Biochemist: The target is the RNA polymerase sigma subunit from Bacillus.

Target sequence: MGSATNRPDQHRKYEADYKLNDSEGVRSLLRDYHKLCHSRINGDYAASDILLDLEDAIDAAMLTALQKRALTLIYIEDLTQREAADEMGIERSVVSKHVTAAVNKIAEIYAYWADRGEGYCVN

Starting nanobody, numbered sequentially along its chain: QLQLVESGGGLVQAGGSLRLSCTASGSPEAMGWFRQGPGKEREFVAVILWVSGKTYYVDSVKGRFTISRDNAKNTLYLQMNSLKSEDTAVYYCAAVEDVWKRLGYWGKGTRVTVSS

Folding the sequences together gives this model.
Amino acid sequence: MGSATNRPDQHRKYEADYKLNDSEGVRSLLRDYHKLCHSRINGDYAASDILLDLEDAIDAAMLTALQKRALTLIYIEDLTQREAADEMGIERSVVSKHVTAAVNKIAEIYAYWADRGEGYCVN
Amino acid sequence: QLQLVESGGGLVQAGGSLRLSCTASGSPEAMGWFRQGPGKEREFVAVILWVSGKTYYVDSVKGRFTISRDNAKNTLYLQMNSLKSEDTAVYYCAAVEDVWKRLGYWGKGTRVTVSS
């Protein structure tokens, strides 16, 4: 999928750190989102490539509005689940279910891409 | 709701200060400032997240520029202190409705000229 999958080794330096066909790998990437954004601003092509592929994966995952909102509040805004629940007007457990569903859908996209050789590749 | 209106640009001596403003319609997920100097590509300056108020800056402006917002006025500010000639640029307000897609909207820009 992403044009960066066939780039030199420096563009693959994060792929072994994140097992993106797995939900815990996706969560790890999302927790590092702001660090990766800072690296991208400083010219790190691998950070730019992994963030671009994440954007593509989220788009392909077809998240519901609530799933995307929960993901944003938790991983971009760095809110606690209680704070995100208050912001969304729902229960904390419902926020957790939305985040889990979103992460699983994203991991499924990366798994699909890996099977076809289109996304991030594990060496 | 996608309109962004900047103001506050002008001519200022090196070491001086300017405050840029940008009024947005709607409720973006993030707003920020970019700039484009003569003969250069547009570069990121600063961003503020609309719910938490978290801010991020390019390293070259840290300690000199401060991004802030006034939610009641739906207005973004950039306070620029200790201005240098390399800060000369057209400054663009930008807004993002969906941080994951990075689809953004831009204002027309406001020119900042720093004379020595």

Structural biologist: All the structures and outcomes we discuss are computed predictions, not measurements.

Biochemist: How does the nanobody fare with p.Trp50Met in CDR2, plus p.Trp100Gly and p.Lys101Met in CDR3?

Structural biologist: Predicted affinity decreases sharply from the starting design, and no reliable pose emerges. Binder Trp100 had nestled among target residues including Tyr33, Ile58 and Ile76, while Lys101 formed a salt bridge with target Asp59. Losing both ring and charge plausibly hurts.

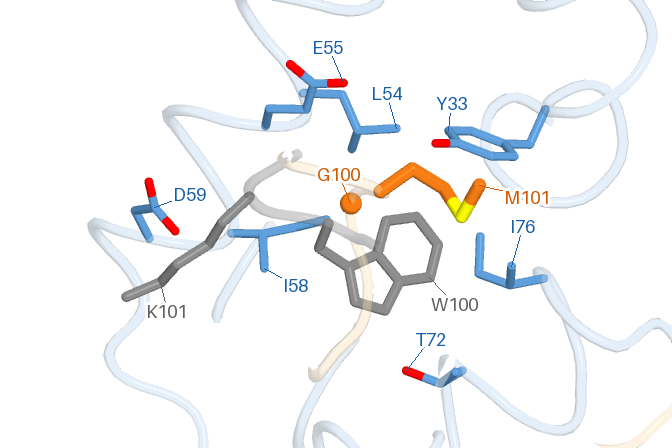
Edits p.Trp100Gly and p.Lys101Met near target Tyr33, Ile58 and Asp59, with old side chains gray, new ones orange and target residues blue. Each close-up shows one of several predicted models, with close polar atoms joined by dashes; the discussion ignores those that don't recur across predictions.

Biochemist: What about p.Leu49Asn, p.Ser52Asn and p.Lys54Tyr, all in CDR2?

Structural biologist: This candidate is computed to be highly unfavorable, with no dependable pose, so the starting design stays. There, Leu49 rests against target Ile76 and Glu77, Ser52 hydrogen-bonds to that glutamate, and Lys54 pairs with target Asp78. All three interactions could suffer.

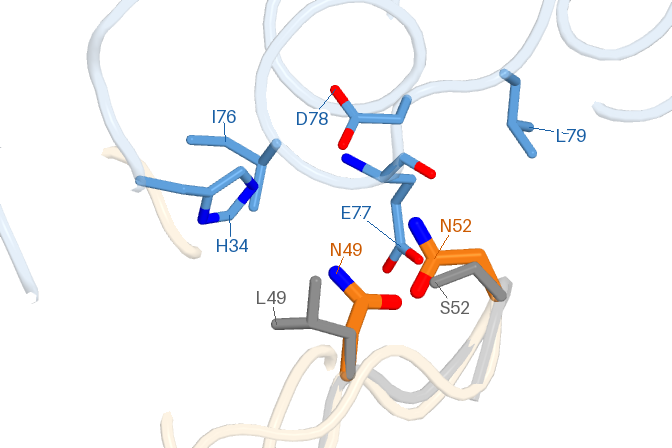
Edits p.Leu49Asn and p.Ser52Asn, overlaid on the earlier pose, near target Ile76 and Glu77.

Biochemist: And p.Trp50Val with p.Ser52Thr?

Structural biologist: Predicted affinity increases, and both edits carry forward. Threonine keeps a hydroxyl and the hydrogen bonds to target Glu77, which binder residue 50 only grazes before and after. These unchanged contacts don't explain the gain.

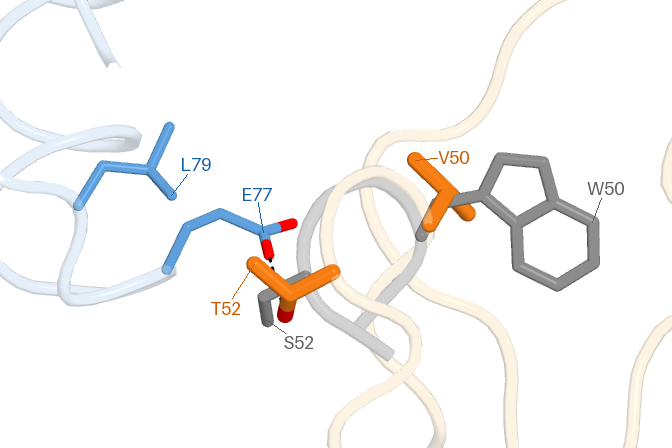
Edits p.Ser52Thr and p.Trp50Val near target Glu77 and Leu79.

Biochemist: What happens with p.Val99Ala, p.Lys101Arg and p.Arg102Phe?

Structural biologist: The combination is computed to be favorable and becomes the best design so far. Binder Arg102 hardly reached target Glu55, whereas Phe102 lies against target Arg40 and Ile41, where an uncharged ring may fit better. Arg101 preserves the salt bridge to target Asp59, and Ala99 still touches target Ile76 but leaves Thr72. The binder's own Asp59 also gains a backbone hydrogen bond to target Asn42.

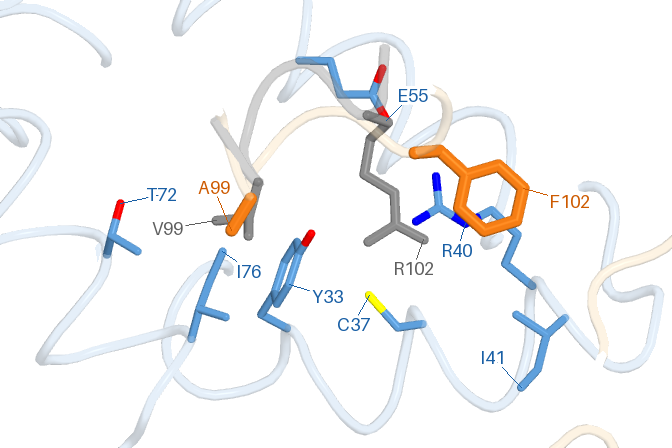
Edits p.Arg102Phe and p.Val99Ala near target Arg40, Ile41 and Ile76.

Biochemist: How about p.Thr52Ser, p.Val96Ala and p.Trp100Phe?

Structural biologist: Predicted affinity increases greatly, and all three are kept. Phe100 gives up tryptophan's hydrogen bond to target Thr72 and sits against target Glu55, Ile58, Lys68 and Ile76. The restored Ser52 still bonds to target Glu77, and binder residue 96 has no lasting contact either way. Elsewhere, binder Phe44 and Tyr56 gain packing against target Arg40 and Cys37, respectively. A smaller ring may let the nanobody settle better, but no edit is tested alone.

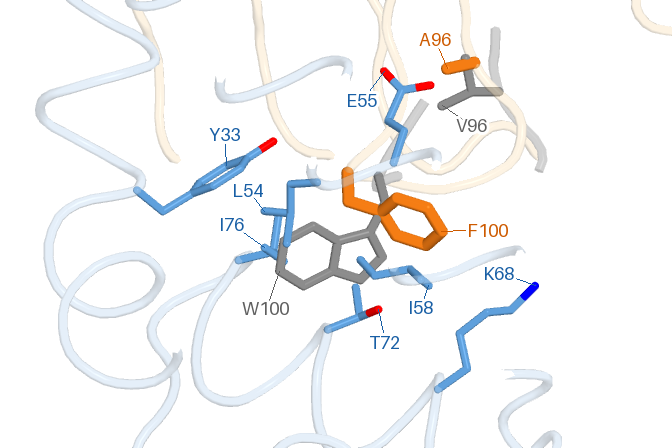
Edits p.Trp100Phe and p.Val96Ala, with target Glu55, Ile58, Lys68 and Ile76.

Biochemist: What do p.Val51His, p.Asp98Gly and p.Phe100His do?

Structural biologist: Predicted affinity decreases steeply against the best design so far, and the pose is uncertain. Glycine cannot make Asp98's salt bridge to target Lys68. The histidines add polarity where Val51 met target Glu77 and where Phe100 occupied a largely nonpolar patch, possibly a poor match.

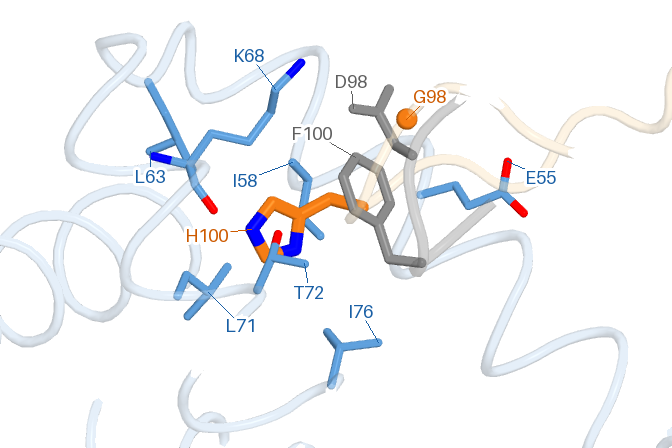
Edits p.Phe100His and p.Asp98Gly, overlaid on the earlier pose, near target Ile58 and Lys68.

Biochemist: And p.Leu49Gly, p.Val50Gly and p.Lys54His?

Structural biologist: They are computed to be strongly unfavorable, without a trustworthy pose. The leucine covering target Ile76 and the lysine pairing with target Asp78 both go, and adjacent glycines may loosen CDR2.

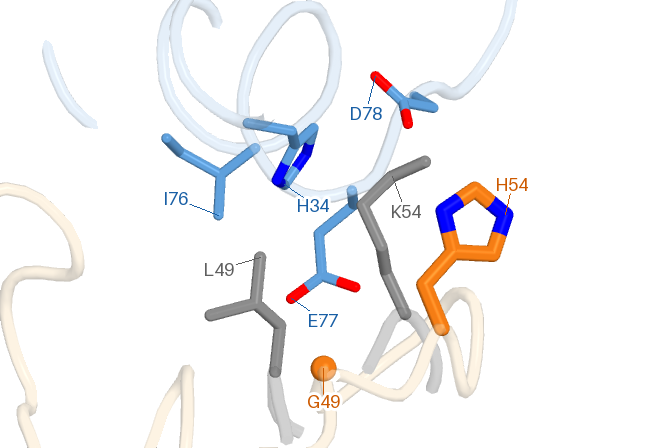
Edits p.Lys54His and p.Leu49Gly near target His34, Ile76 and Asp78.

Biochemist: What about p.Glu29Gln in CDR1, with p.Ser52Tyr and p.Phe102Lys?

Structural biologist: Predicted affinity decreases greatly, and the binder cannot be placed reliably. Glutamine lacks the charge that paired Glu29 with target Arg69, and tyrosine may crowd Ser52's partner, target Glu77. Phe102 had a backbone hydrogen bond to target Glu55; lysine there might be repelled by nearby target Arg40.

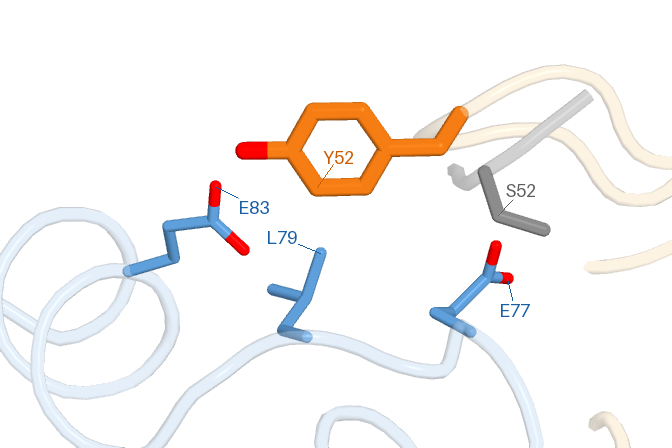
Edit p.Ser52Tyr near target Glu77, Leu79 and Glu83.

Biochemist: How do p.Glu29Gly, p.Asp98Phe and p.Arg101Gly fare?

Structural biologist: The candidate is computed to be very unfavorable. Salt bridges vanish from binder Glu29 to target Arg69, from Asp98 to target Lys68, and from Arg101 to target Glu55 and Asp59. Phe98 still leans on that lysine, but the glycines scarcely reach the target. This suggests the charge pairs matter collectively.

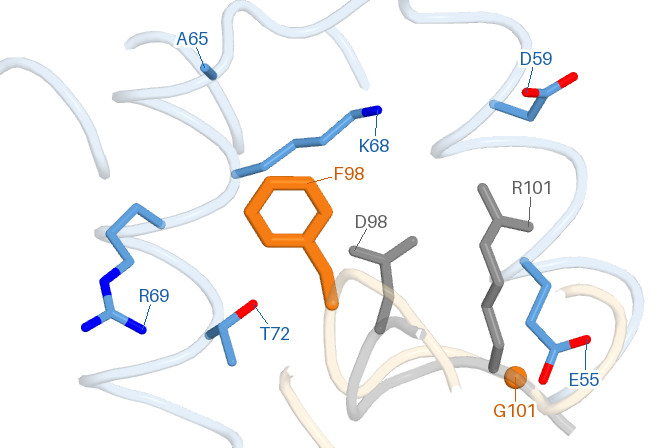
Edits p.Asp98Phe and p.Arg101Gly near target Glu55, Asp59 and Lys68.

Biochemist: What comes of p.Leu49His, p.Val51Arg and p.Phe100Leu?

Structural biologist: A large decrease in predicted affinity, with no convincing pose. Polar side chains replace the nonpolar pair beside target Glu77, and leucine may fill the space by target Ile58 less well than a ring does.

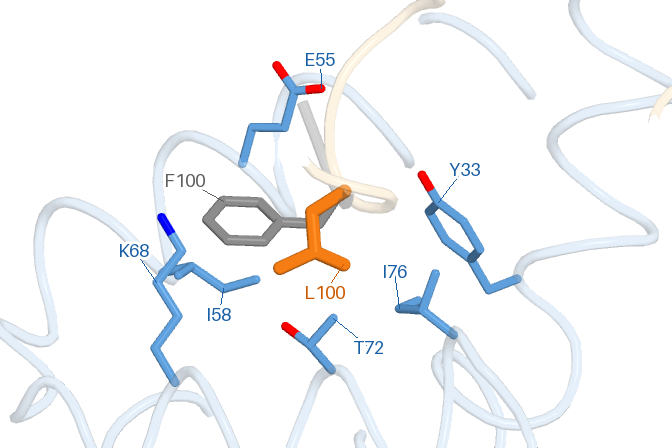
Edit p.Phe100Leu near target Ile58, Lys68 and Ile76.

Biochemist: Suppose p.Leu49His comes with p.Tyr56Arg instead?

Structural biologist: That pair is computed to be highly unfavorable too, leaving the pose unresolved. Binder Tyr56, at the edge of CDR2, had hydrogen-bonded to target His34 and lain along the helix bearing Cys37 and His38. Arginine may fit there poorly, though losing Leu49's packing could also be responsible.

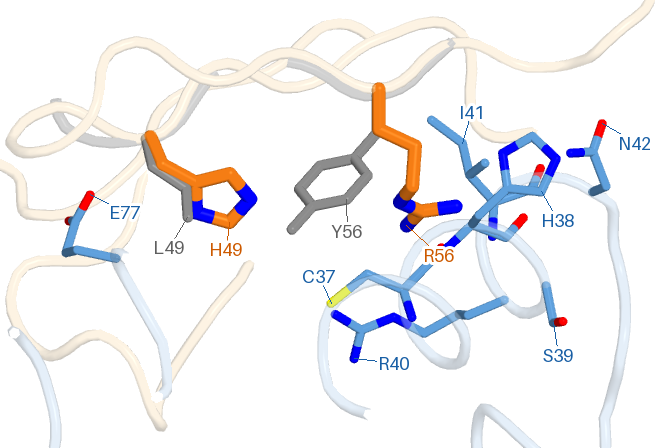
Edits p.Tyr56Arg and p.Leu49His, overlaid on the earlier pose, near target Cys37, His38 and Glu77.

Biochemist: And p.Lys54Phe, p.Asp98Thr and p.Phe102Ser?

Structural biologist: Predicted affinity decreases sharply. Phe54 still touches target His34 but cannot form the salt bridge to target Asp78, Thr98 loses the one to target Lys68, and Ser102 drops the backbone hydrogen bond to target Glu55. The binder framework also loses contacts with target Arg40 and Asn42, so the cost is probably shared.

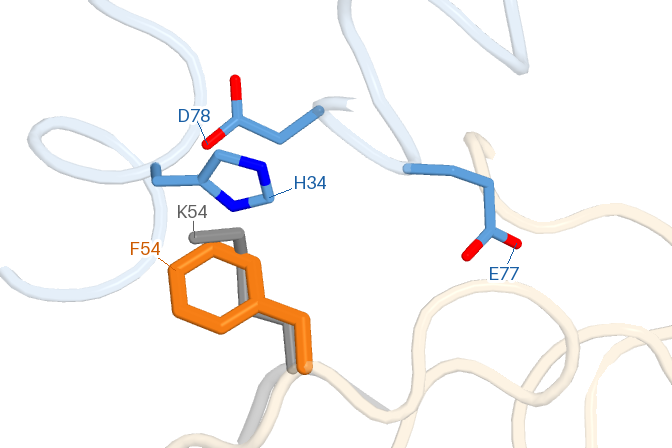
Edit p.Lys54Phe near target His34, Glu77 and Asp78.

Biochemist: What about p.Leu49Asn, p.Lys54Pro and p.Phe100Leu?

Structural biologist: Together they are computed to be strongly unfavorable, and no credible pose results. Binder Leu49 and Phe100 both touched target Ile76, so that patch may be disturbed from two sides. Proline removes the charge facing target Asp78 and could distort CDR2.

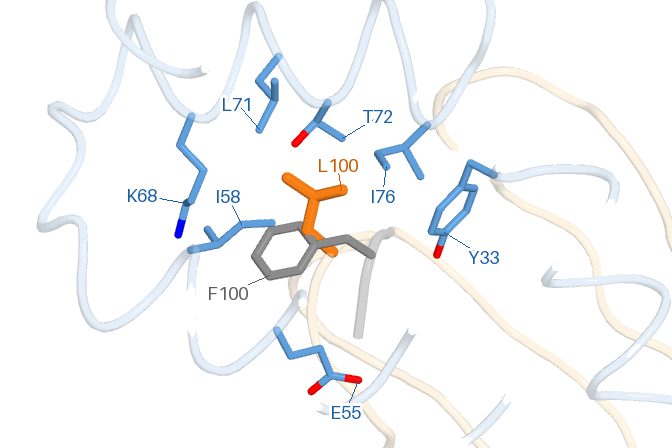
Edit p.Phe100Leu, overlaid on the earlier pose, near target Ile58 and Ile76.

Biochemist: How does a candidate with p.Glu29Lys, p.Val50Tyr and p.Tyr56Phe do?

Structural biologist: Its predicted affinity decreases greatly, and its placement is uncertain. Lys29 reverses the charge facing target Arg69, Tyr50 adds bulk where valine only brushed target Glu77, and Phe56 has no hydroxyl to offer target His34. Any of these might contribute.

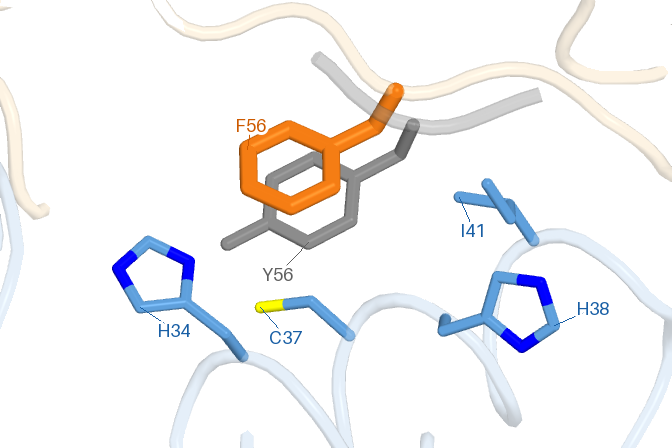
Edit p.Tyr56Phe near target His34, Cys37 and His38.

Biochemist: And p.Lys54Leu with p.Phe102Leu?

Structural biologist: Predicted affinity is essentially unchanged, so neither edit is adopted. Leu54 trades target His34 and the Asp78 salt bridge for packing against target Glu77. Leu102 keeps the backbone hydrogen bond to target Glu55 and reaches target Arg40. Neither that salt bridge nor the ring seems essential, although the edits could offset each other.

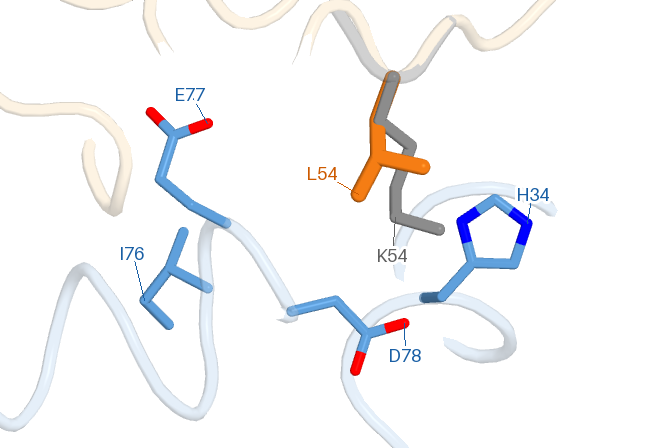
Edit p.Lys54Leu near target His34, Glu77 and Asp78.

Biochemist: What happens with p.Val50His and p.Tyr56Met?

Structural biologist: They are computed to be very unfavorable. Met56 lies along target His34, Cys37, His38 and Ile41 but lacks tyrosine's hydrogen bond, while His50 remains peripheral. The pose shifts, and binder Phe44, Val58 and Phe100 lose contacts. Tyrosine may help set the binder's orientation, though His50 could also cause the shift.

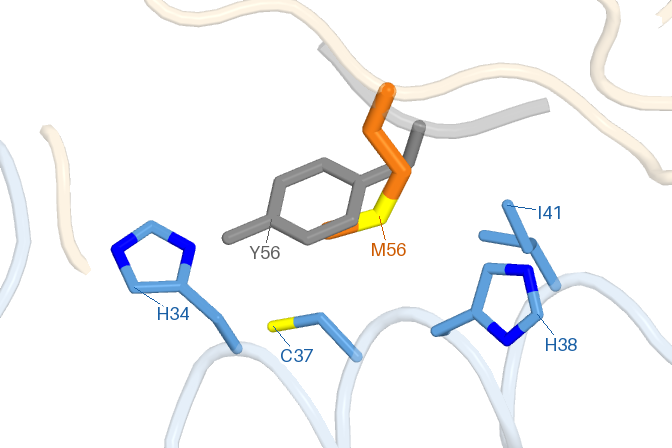
Edit p.Tyr56Met near target His34, Cys37, His38 and Ile41.

Biochemist: How about p.Glu29Tyr, p.Phe100Asp and p.Arg101Asn?

Structural biologist: Predicted affinity decreases steeply, with no well-defined pose. Asp100 would put a negative charge beside target Ile58 and Glu55, which is probably costly. The other edits remove the binder's salt-bridge partners for target Arg69, Glu55 and Asp59.

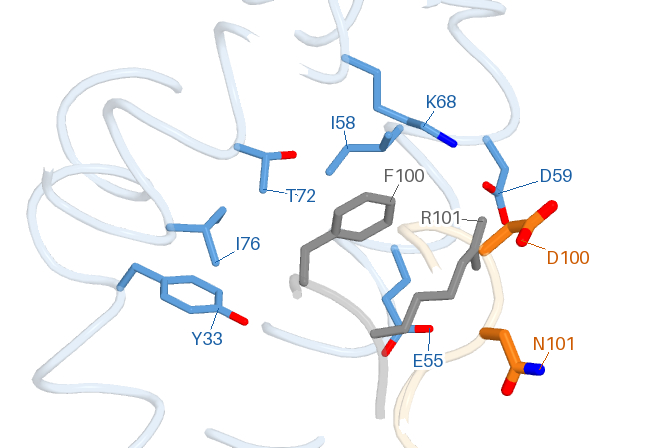
Edits p.Phe100Asp and p.Arg101Asn, overlaid on the earlier pose, near target Glu55, Ile58 and Asp59.

Biochemist: And p.Ser52Met with p.Asp98Tyr?

Structural biologist: This candidate is computed to be highly unfavorable and has no reliable placement. Methionine lacks serine's hydroxyl for target Glu77, and tyrosine lacks aspartate's charge for target Lys68. Their bulk may add to the problem.

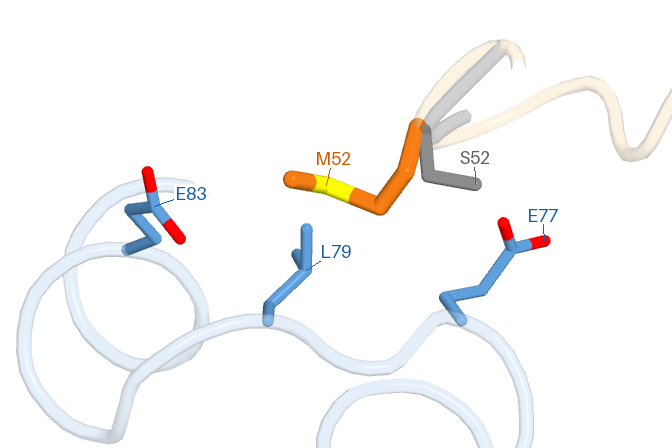
Edit p.Ser52Met, overlaid on the earlier pose, near target Glu77 and Leu79.

Biochemist: What do p.Leu49Phe, p.Ala99Leu and p.Phe100Lys do?

Structural biologist: Predicted affinity decreases greatly, and the pose is unclear. Binder Leu49 already lay against target Ile76 and Ala99 skimmed it, so larger residues may crowd that spot. Lys100 would bring a positive charge into the nonpolar patch beside target Lys68.

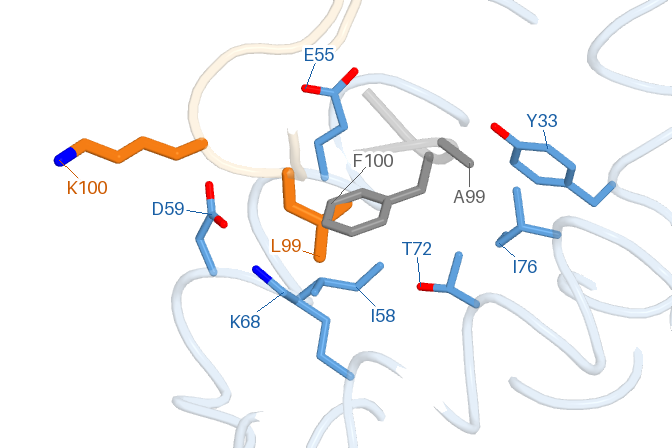
Edits p.Ala99Leu and p.Phe100Lys, overlaid on the earlier pose, near target Lys68 and Ile76.

Biochemist: Which design is best overall?

Structural biologist: The fifth candidate, which differs from the start by p.Trp50Val, p.Val96Ala, p.Val99Ala, p.Trp100Phe, p.Lys101Arg and p.Arg102Phe. Its predicted affinity is far higher than the starting design's, and its interface is modelled with confidence.

Final sequence: QLQLVESGGGLVQAGGSLRLSCTASGSPEAMGWFRQGPGKEREFVAVILVVSGKTYYVDSVKGRFTISRDNAKNTLYLQMNSLKSEDTAVYYCAAAEDAFRFLGYWGKGTRVTVSS

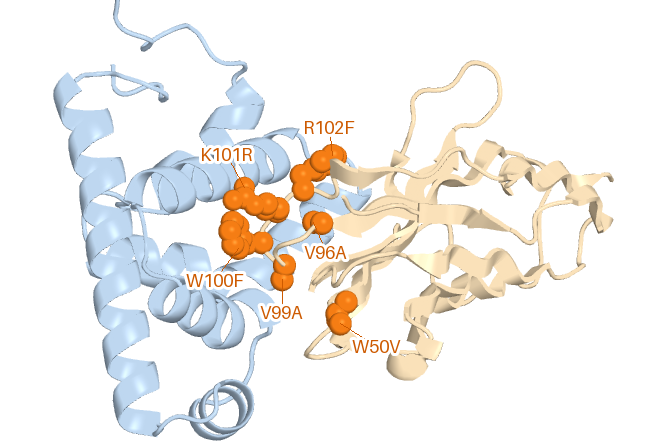
The whole final complex, with the target pale blue, the binder pale orange and side chains that differ from the start as orange spheres.

Biochemist: So what does this target want from a binder?

Structural biologist: The predictions favor a nonpolar center, with binder Phe100 against target Ile58 and Ile76, and binder Leu49 also covering Ile76. Around it they favor complementary charges: Glu29 for target Arg69, Asp98 for target Lys68, and Arg101 for target Glu55 and Asp59. They also favor a small hydroxyl side chain at binder position 52 for target Glu77, and tyrosine at 56 for target His34. The binder's framework residues Phe44, Val58 and Asp59 add contacts along target Arg40 to Asn42.

Binder positions 54 and 102 appear more tolerant, accepting leucine together. Because the edits came in groups, each preference is an inference. Still, the predictions argue against glycine, leucine or polar residues at 100, replacing Leu49 or Tyr56, adding bulk at 52, and stripping the charges from 29, 98 and 101.